A minibinder against phenylacetate-coenzyme A ligase

The target, phenylacetate-coenzyme A ligase from a Candidatus Competibacteraceae bacterium: MLIVRGVNVFPTQVEEQIMRIAQLSGIYQIHLSREGHMDNVEVHCELQPNVSGQLSASELQQLMKELQHHIKTNVGISTQVKVFESFALPRTLTGKSRRVFDERPKQT

The starting binder, 83 residues long: NNIIQVTILRKRNKFYVIYDGKRILVGSMKEKKKGKVSEKDEEKEEKVEFRLYRKAYKIAEKIEKKLRKKYGDNVVFLFQRIN

The site centred on the target's Lys82–Phe84 strand, flanked by a helix carrying Ala57, Leu60 and Gln61 and a loop running from Glu85 past Leu93. The binder paired its fourth strand with the target's strand and laid its helix alongside. All structures and effects here were computed, and real binding may differ. Below, mutations always name binder residues, and the partners they touch are the target's.

The first step was p.Gln80Arg, on the pairing strand, where the glutamine rested against Glu85. Predicted affinity was higher, and this became the working design. Arginine kept that contact, and its positive charge probably suited the acidic neighbour, although no salt bridge appeared.

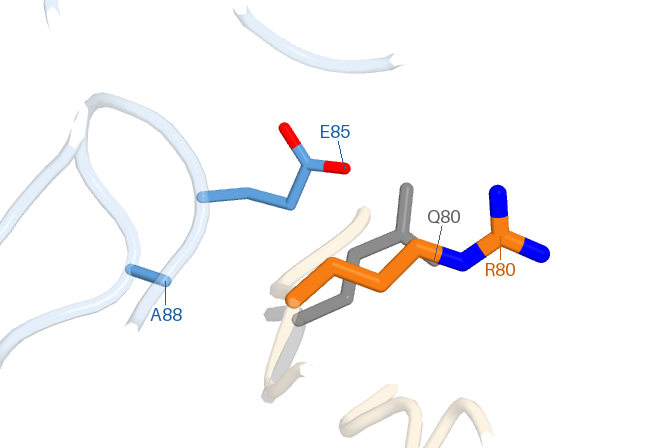
The p.Gln80Arg site near target Glu85 and Ala88, with the old side chain gray, the new one orange and target residues blue. Only one of the repeated predictions is pictured each time, with dashes for its possible hydrogen bonds; the description keeps to bonds found in a majority of the models.

Next came p.Val76Ala with p.Leu78Val. Val76 had touched Leu60 and Gln61, while Leu78 lay against Leu60 and Val83 through Glu85. The calculation strongly disfavored the pair, which was dropped. No reliable pose emerged; shrinking both side chains may have left the hydrophobic patch underfilled.

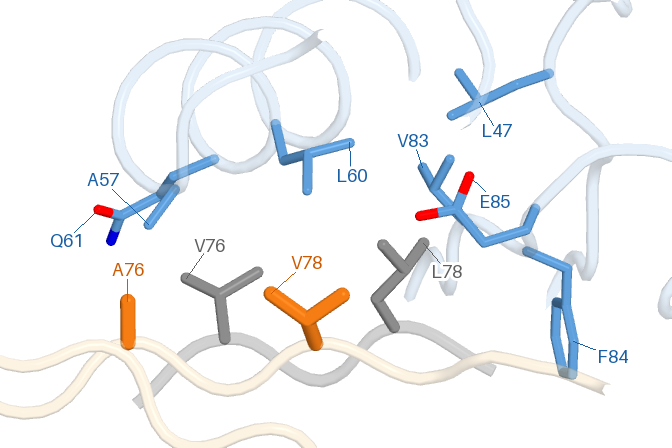
Mutations p.Val76Ala and p.Leu78Val near target Leu60, Gln61 and Val83.

The third step combined p.Ile3Leu and p.Leu78Phe, replacing two neighbours of target Leu60; Ile3 also touched Ser56 and Ala57. The modelled interaction got much weaker, with no dependable placement. Both replacements were hydrophobic, which suggested that shape mattered too, though either could have been responsible.

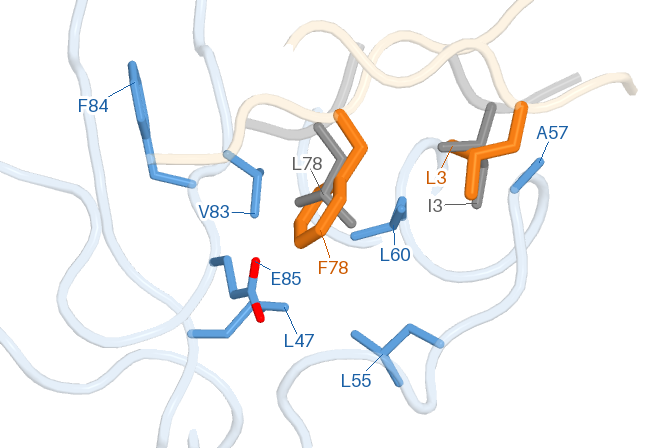
Mutations p.Ile3Leu and p.Leu78Phe near target Ala57, Leu60 and Val83.

On the binder's helix, p.Glu64Gln neutralized a residue that formed a salt bridge with Lys82. Predicted affinity was far lower, and the pose became uncertain. Since glutamine is almost the same size, the lost charge was the likely cause.

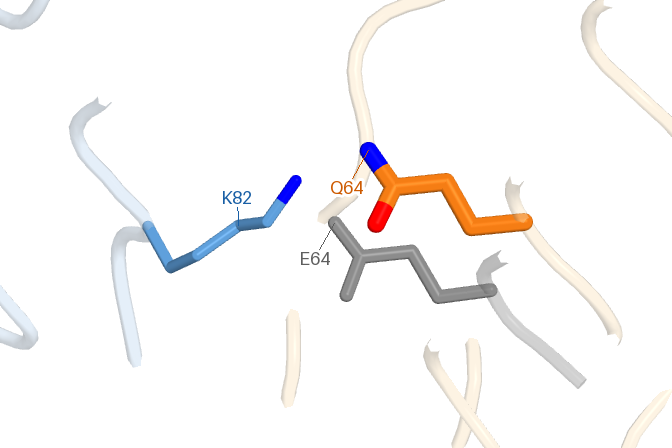
The p.Glu64Gln site beside target Lys82.

Then p.Glu64Trp replaced the same partner of Lys82, while p.Val76Arg replaced the valine against Leu60 and Gln61. This variant was heavily disfavored by the calculation and could not be placed with confidence. Losing the salt bridge or pushing a long charged group toward Leu60 might each explain that.

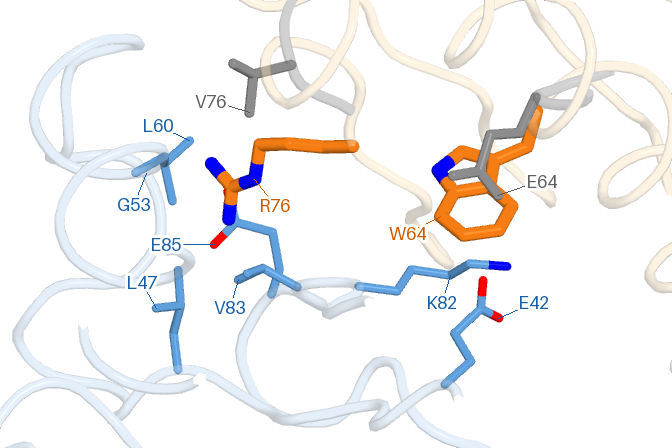
Mutations p.Glu64Trp and p.Val76Arg, laid onto the earlier pose, near target Lys82 and Leu60.

The sixth step, p.Val76Phe, changed only that valine beside Leu60 and Gln61. The modelled interaction weakened sharply, leaving no trustworthy pose. The space against the target helix probably could not take a ring, so the first step's design stayed in place.

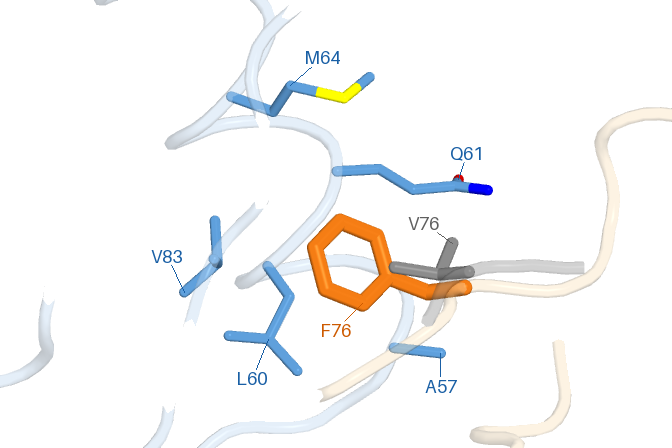
The p.Val76Phe site near target Leu60, Gln61 and Met64.

The mutations p.Glu46His and p.Arg54Lys altered helix positions with no steady target contact. The calculation favored them, and both entered the working design. His46 touched Leu93 and binder Phe50 gained Thr92, while Lys54 remained out of contact. Extra packing on the loop may have helped, but the two mutations were never separated.

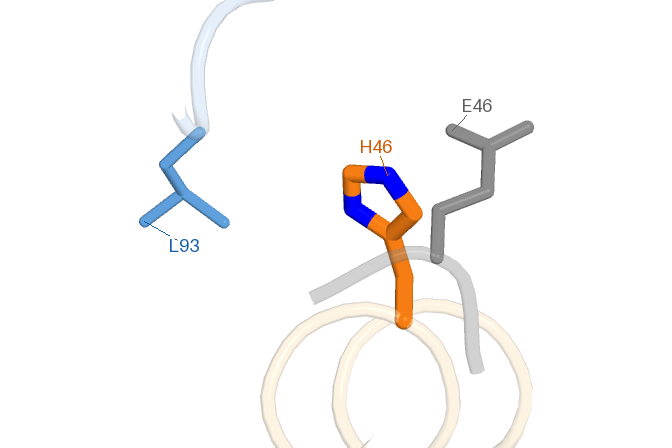
The p.Glu46His site beside target Leu93.

In the eighth step, p.Asn2Met changed a residue that grazed Ala57, and p.Glu61Thr removed a negative charge near the target's Glu42. Predicted affinity was lower, and the pair was set aside. Thr61 hydrogen-bonded to Lys82, but Met2 still only brushed Ala57. Binder Phe50 lost Leu93 and binder Glu64 sat near target Glu42, which may have outweighed the new bond.

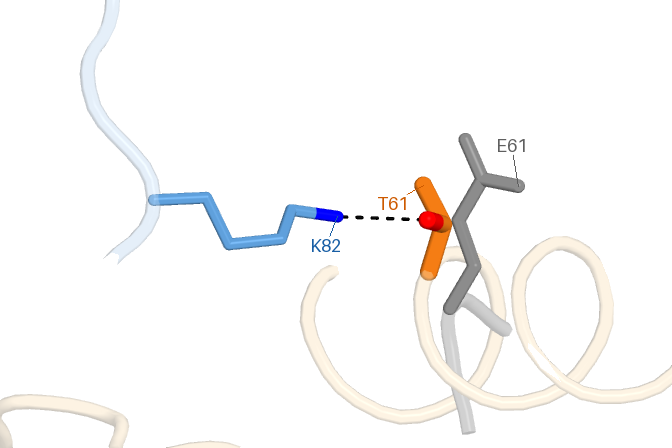
The p.Glu61Thr site beside target Lys82.

The following step again used p.Glu61Thr to remove that acid near target Glu42, now with p.Glu42Lys at a binder position lacking steady contacts. The modelled interaction was essentially unchanged, and neither was kept. In a shifted pose, Thr61 hardly reached Lys82 and binder Lys42 found no partner. Binder Ile3 and Phe50 gained packing while Asn1 and Tyr57 lost hydrogen bonds, perhaps an even trade.

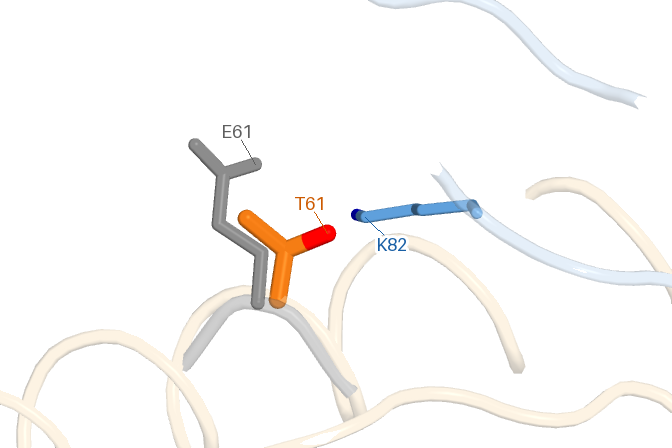
The p.Glu61Thr site near target Lys82, with the old binder laid onto the new pose.

Back on the strand came p.Leu78Gln and p.Phe79Trp. Leu78 faced Leu60 and Val83; Phe79 packed against Lys82 and Phe84, with backbone hydrogen bonds to Val83 and Glu85. Predicted affinity fell steeply, and no pose was convincing. A polar group in the hydrophobic patch, a larger ring, or both may have disturbed the strand pairing.

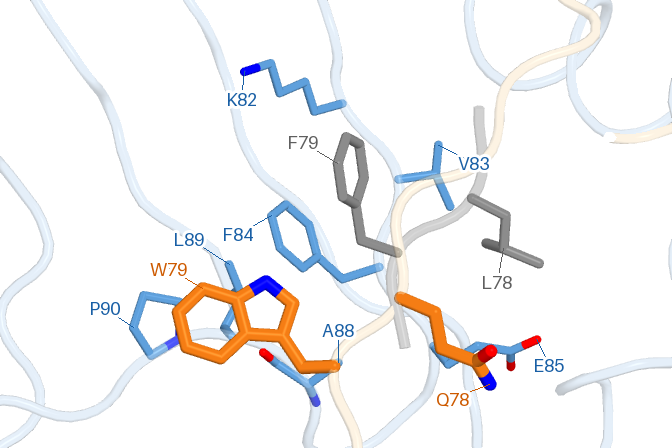
Mutations p.Leu78Gln and p.Phe79Trp, laid onto the earlier pose, near target Lys82 through Glu85.

The eleventh step joined p.Gln5Asp, at a residue skimming Glu85, to p.Phe79Tyr, at the ring against Lys82 and Phe84. The calculation strongly disfavored this variant and gave no settled pose. Aspartate may have repelled Glu85, or the added hydroxyl may have fitted poorly.

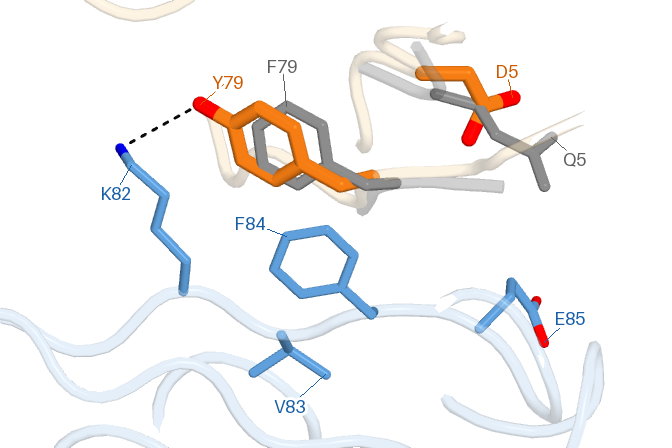
Mutations p.Gln5Asp and p.Phe79Tyr near target Lys82, Phe84 and Glu85.

Next, p.Tyr57Leu accompanied p.Glu61Thr. Tyr57 had packed on Phe84 and Pro90 and hydrogen-bonded to the Ala88 backbone, while Glu61 lay near target Glu42. The modelled interaction got much stronger, making this the working design. Leu57 met His44, and Thr61 hydrogen-bonded to Lys82. Binder Tyr53 reached Pro90 and Phe50 traded Thr92 for Phe101, although Glu64 sat near target Glu42. The smaller leucine may have let the helix settle better. Thr61 had brought no gain with its earlier partners, but Leu57 was never tried alone, so the credit belonged to the pair.

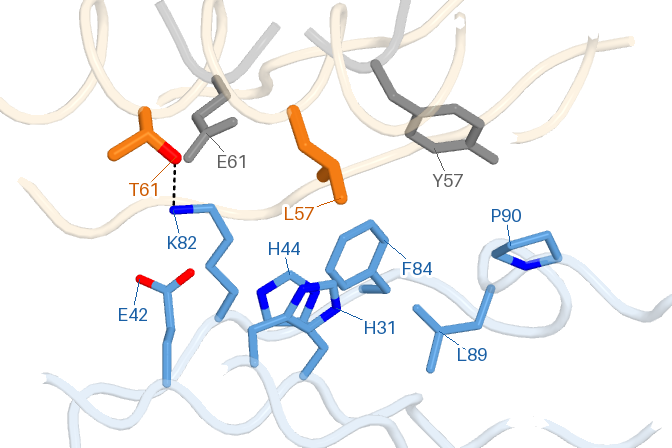
Mutations p.Tyr57Leu and p.Glu61Thr near target Glu42, His44, Lys82 and Phe84.

With p.Arg81Lys, the binder gave up an arginine that packed on Ala88 and Pro90 and hydrogen-bonded to the Ala88 backbone. Predicted affinity stayed about level, and arginine was retained. Lysine only skirted Glu85, Phe87 and Ala88. The pose shifted, and new packing by binder Ile3 and Tyr53 possibly offset contacts lost by Phe50, Val76 and Phe79.

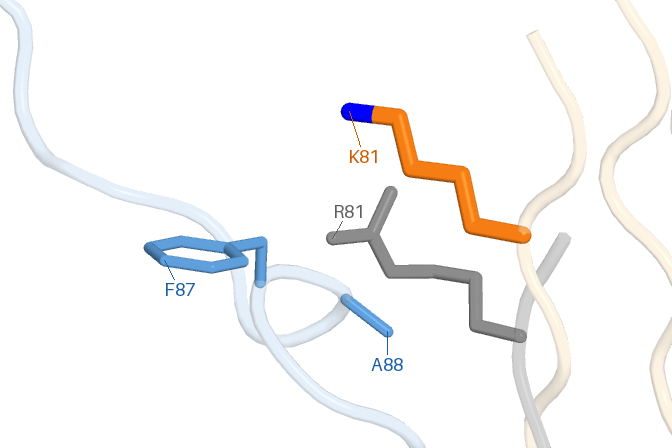
The p.Arg81Lys site near target Phe87 and Ala88, with the old binder laid onto the new pose.

The mutation p.Glu39Lys reversed a helix charge that had no steady partner. The calculation was indifferent, and it was not adopted. Binder Val76 picked up Gln61, but Lys39 remained away from the target, presumably too far for its charge to matter.

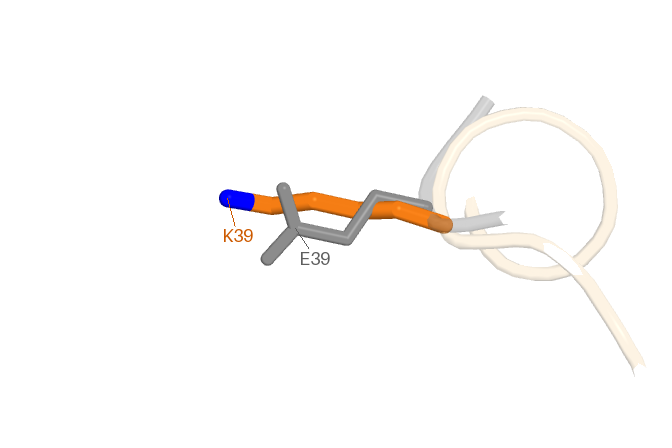
The p.Glu39Lys site, with no target residue close enough to draw.

The fifteenth step paired p.Leu57Val and p.Val76His, at residues touching His44 and the Ala57–Leu60 surface, respectively. Predicted affinity was much lower, with no credible pose. Histidine may have crowded the target helix, as phenylalanine seemed to, while valine is shorter than leucine and less suited to a helix.

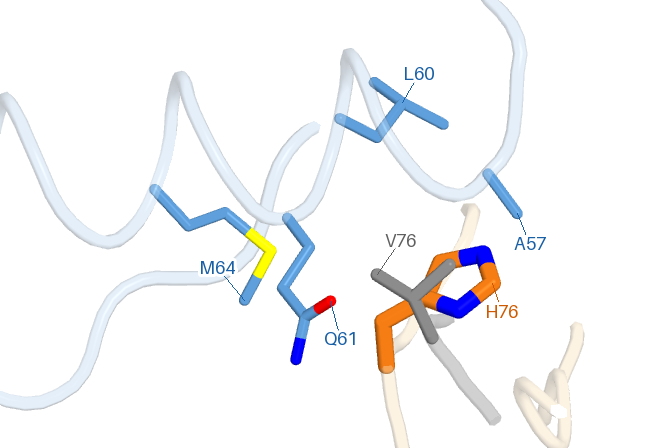
The p.Val76His site near target Ala57, Leu60 and Gln61.

Then p.Glu39Lys returned with p.Glu42Lys, both at binder positions without steady contacts. The modelled interaction held roughly constant, so the working design stood. Lys42 just brushed Leu93 and Lys39 had no partner, consistent with this stretch lying at the margin of the interface.

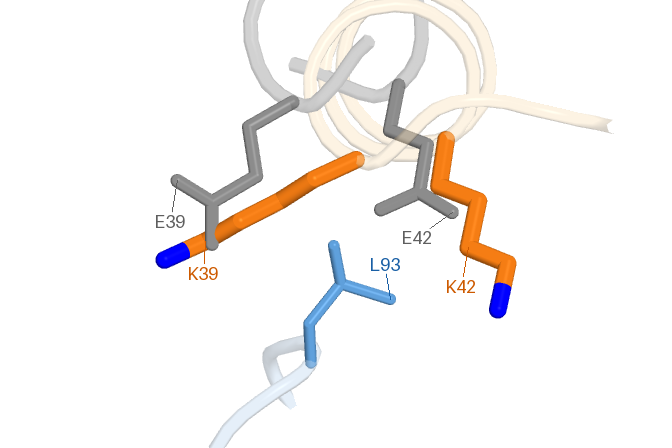
Mutations p.Glu39Lys and p.Glu42Lys, with target Leu93.

The mutation p.Ile4Val shortened a first-strand residue with no steady target contact. It was disfavored by the calculation and discarded. Val4 made no contact either, yet the pose moved: binder Ile3 and Tyr53 gained packing, Val76 and Phe79 lost some, and Arg81 lost its hydrogen bond. Similar changes were neutral with p.Arg81Lys, so the contacts did not explain this result.

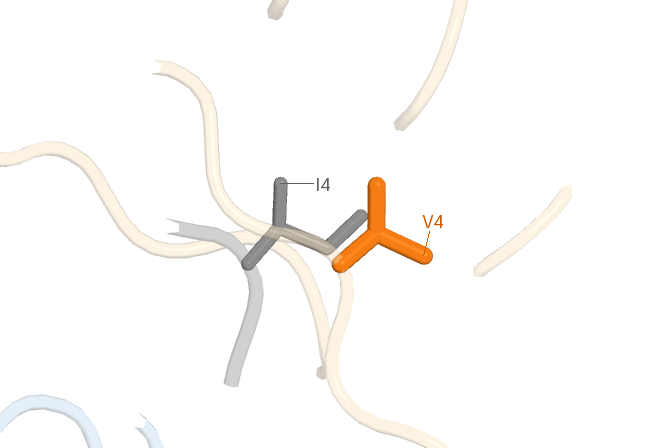
The p.Ile4Val site, with the old binder laid onto the new pose and no target residue close enough to draw.

The best design was that of the twelfth step, carrying p.Glu46His, p.Arg54Lys, p.Tyr57Leu, p.Glu61Thr and p.Gln80Arg. Its predicted affinity was far higher than at the start, and its interface was confidently modelled.

Its sequence: NNIIQVTILRKRNKFYVIYDGKRILVGSMKEKKKGKVSEKDEEKEHKVEFRLYKKALKIATKIEKKLRKKYGDNVVFLFRRIN

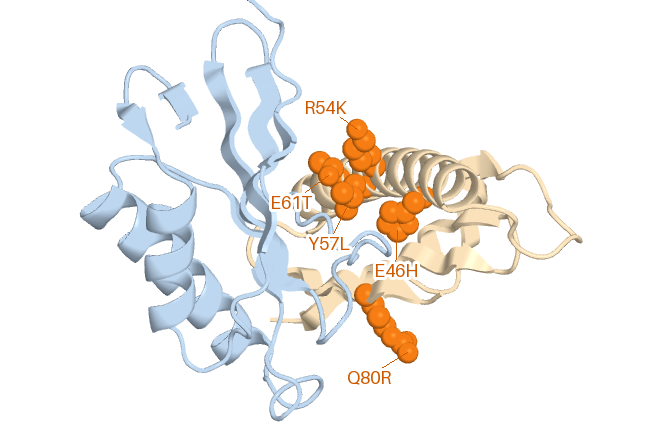
The final complex, with the target pale blue, the binder pale orange and side chains that differ from the start as orange spheres.

For this target, the predictions favored aliphatic side chains around its Leu60, supplied by binder Ile3, Val76 and Leu78, and a strand paired with its Val83 and Glu85, with binder Phe79 covering Lys82 and Phe84. They favored an acid at binder position 64 for target Lys82 and arginine at 80 beside target Glu85, while 81 accepted arginine or lysine. On the helix they favored Leu57 against target His44 together with Thr61 hydrogen-bonded to Lys82. Binder Phe50 and Tyr53 added aromatic packing on Phe101 and Pro90, and Lys65 formed a salt bridge with Glu35, though these positions went untested.

The clearest things to avoid were neutralizing binder Glu64, placing a bulky ring at 76 and trimming Ile4. Every variant altering binder position 3, 78 or 79 was also strongly disfavored, though always with a second mutation present. Charge reversals at binder positions 39 and 42 offered no predicted gain.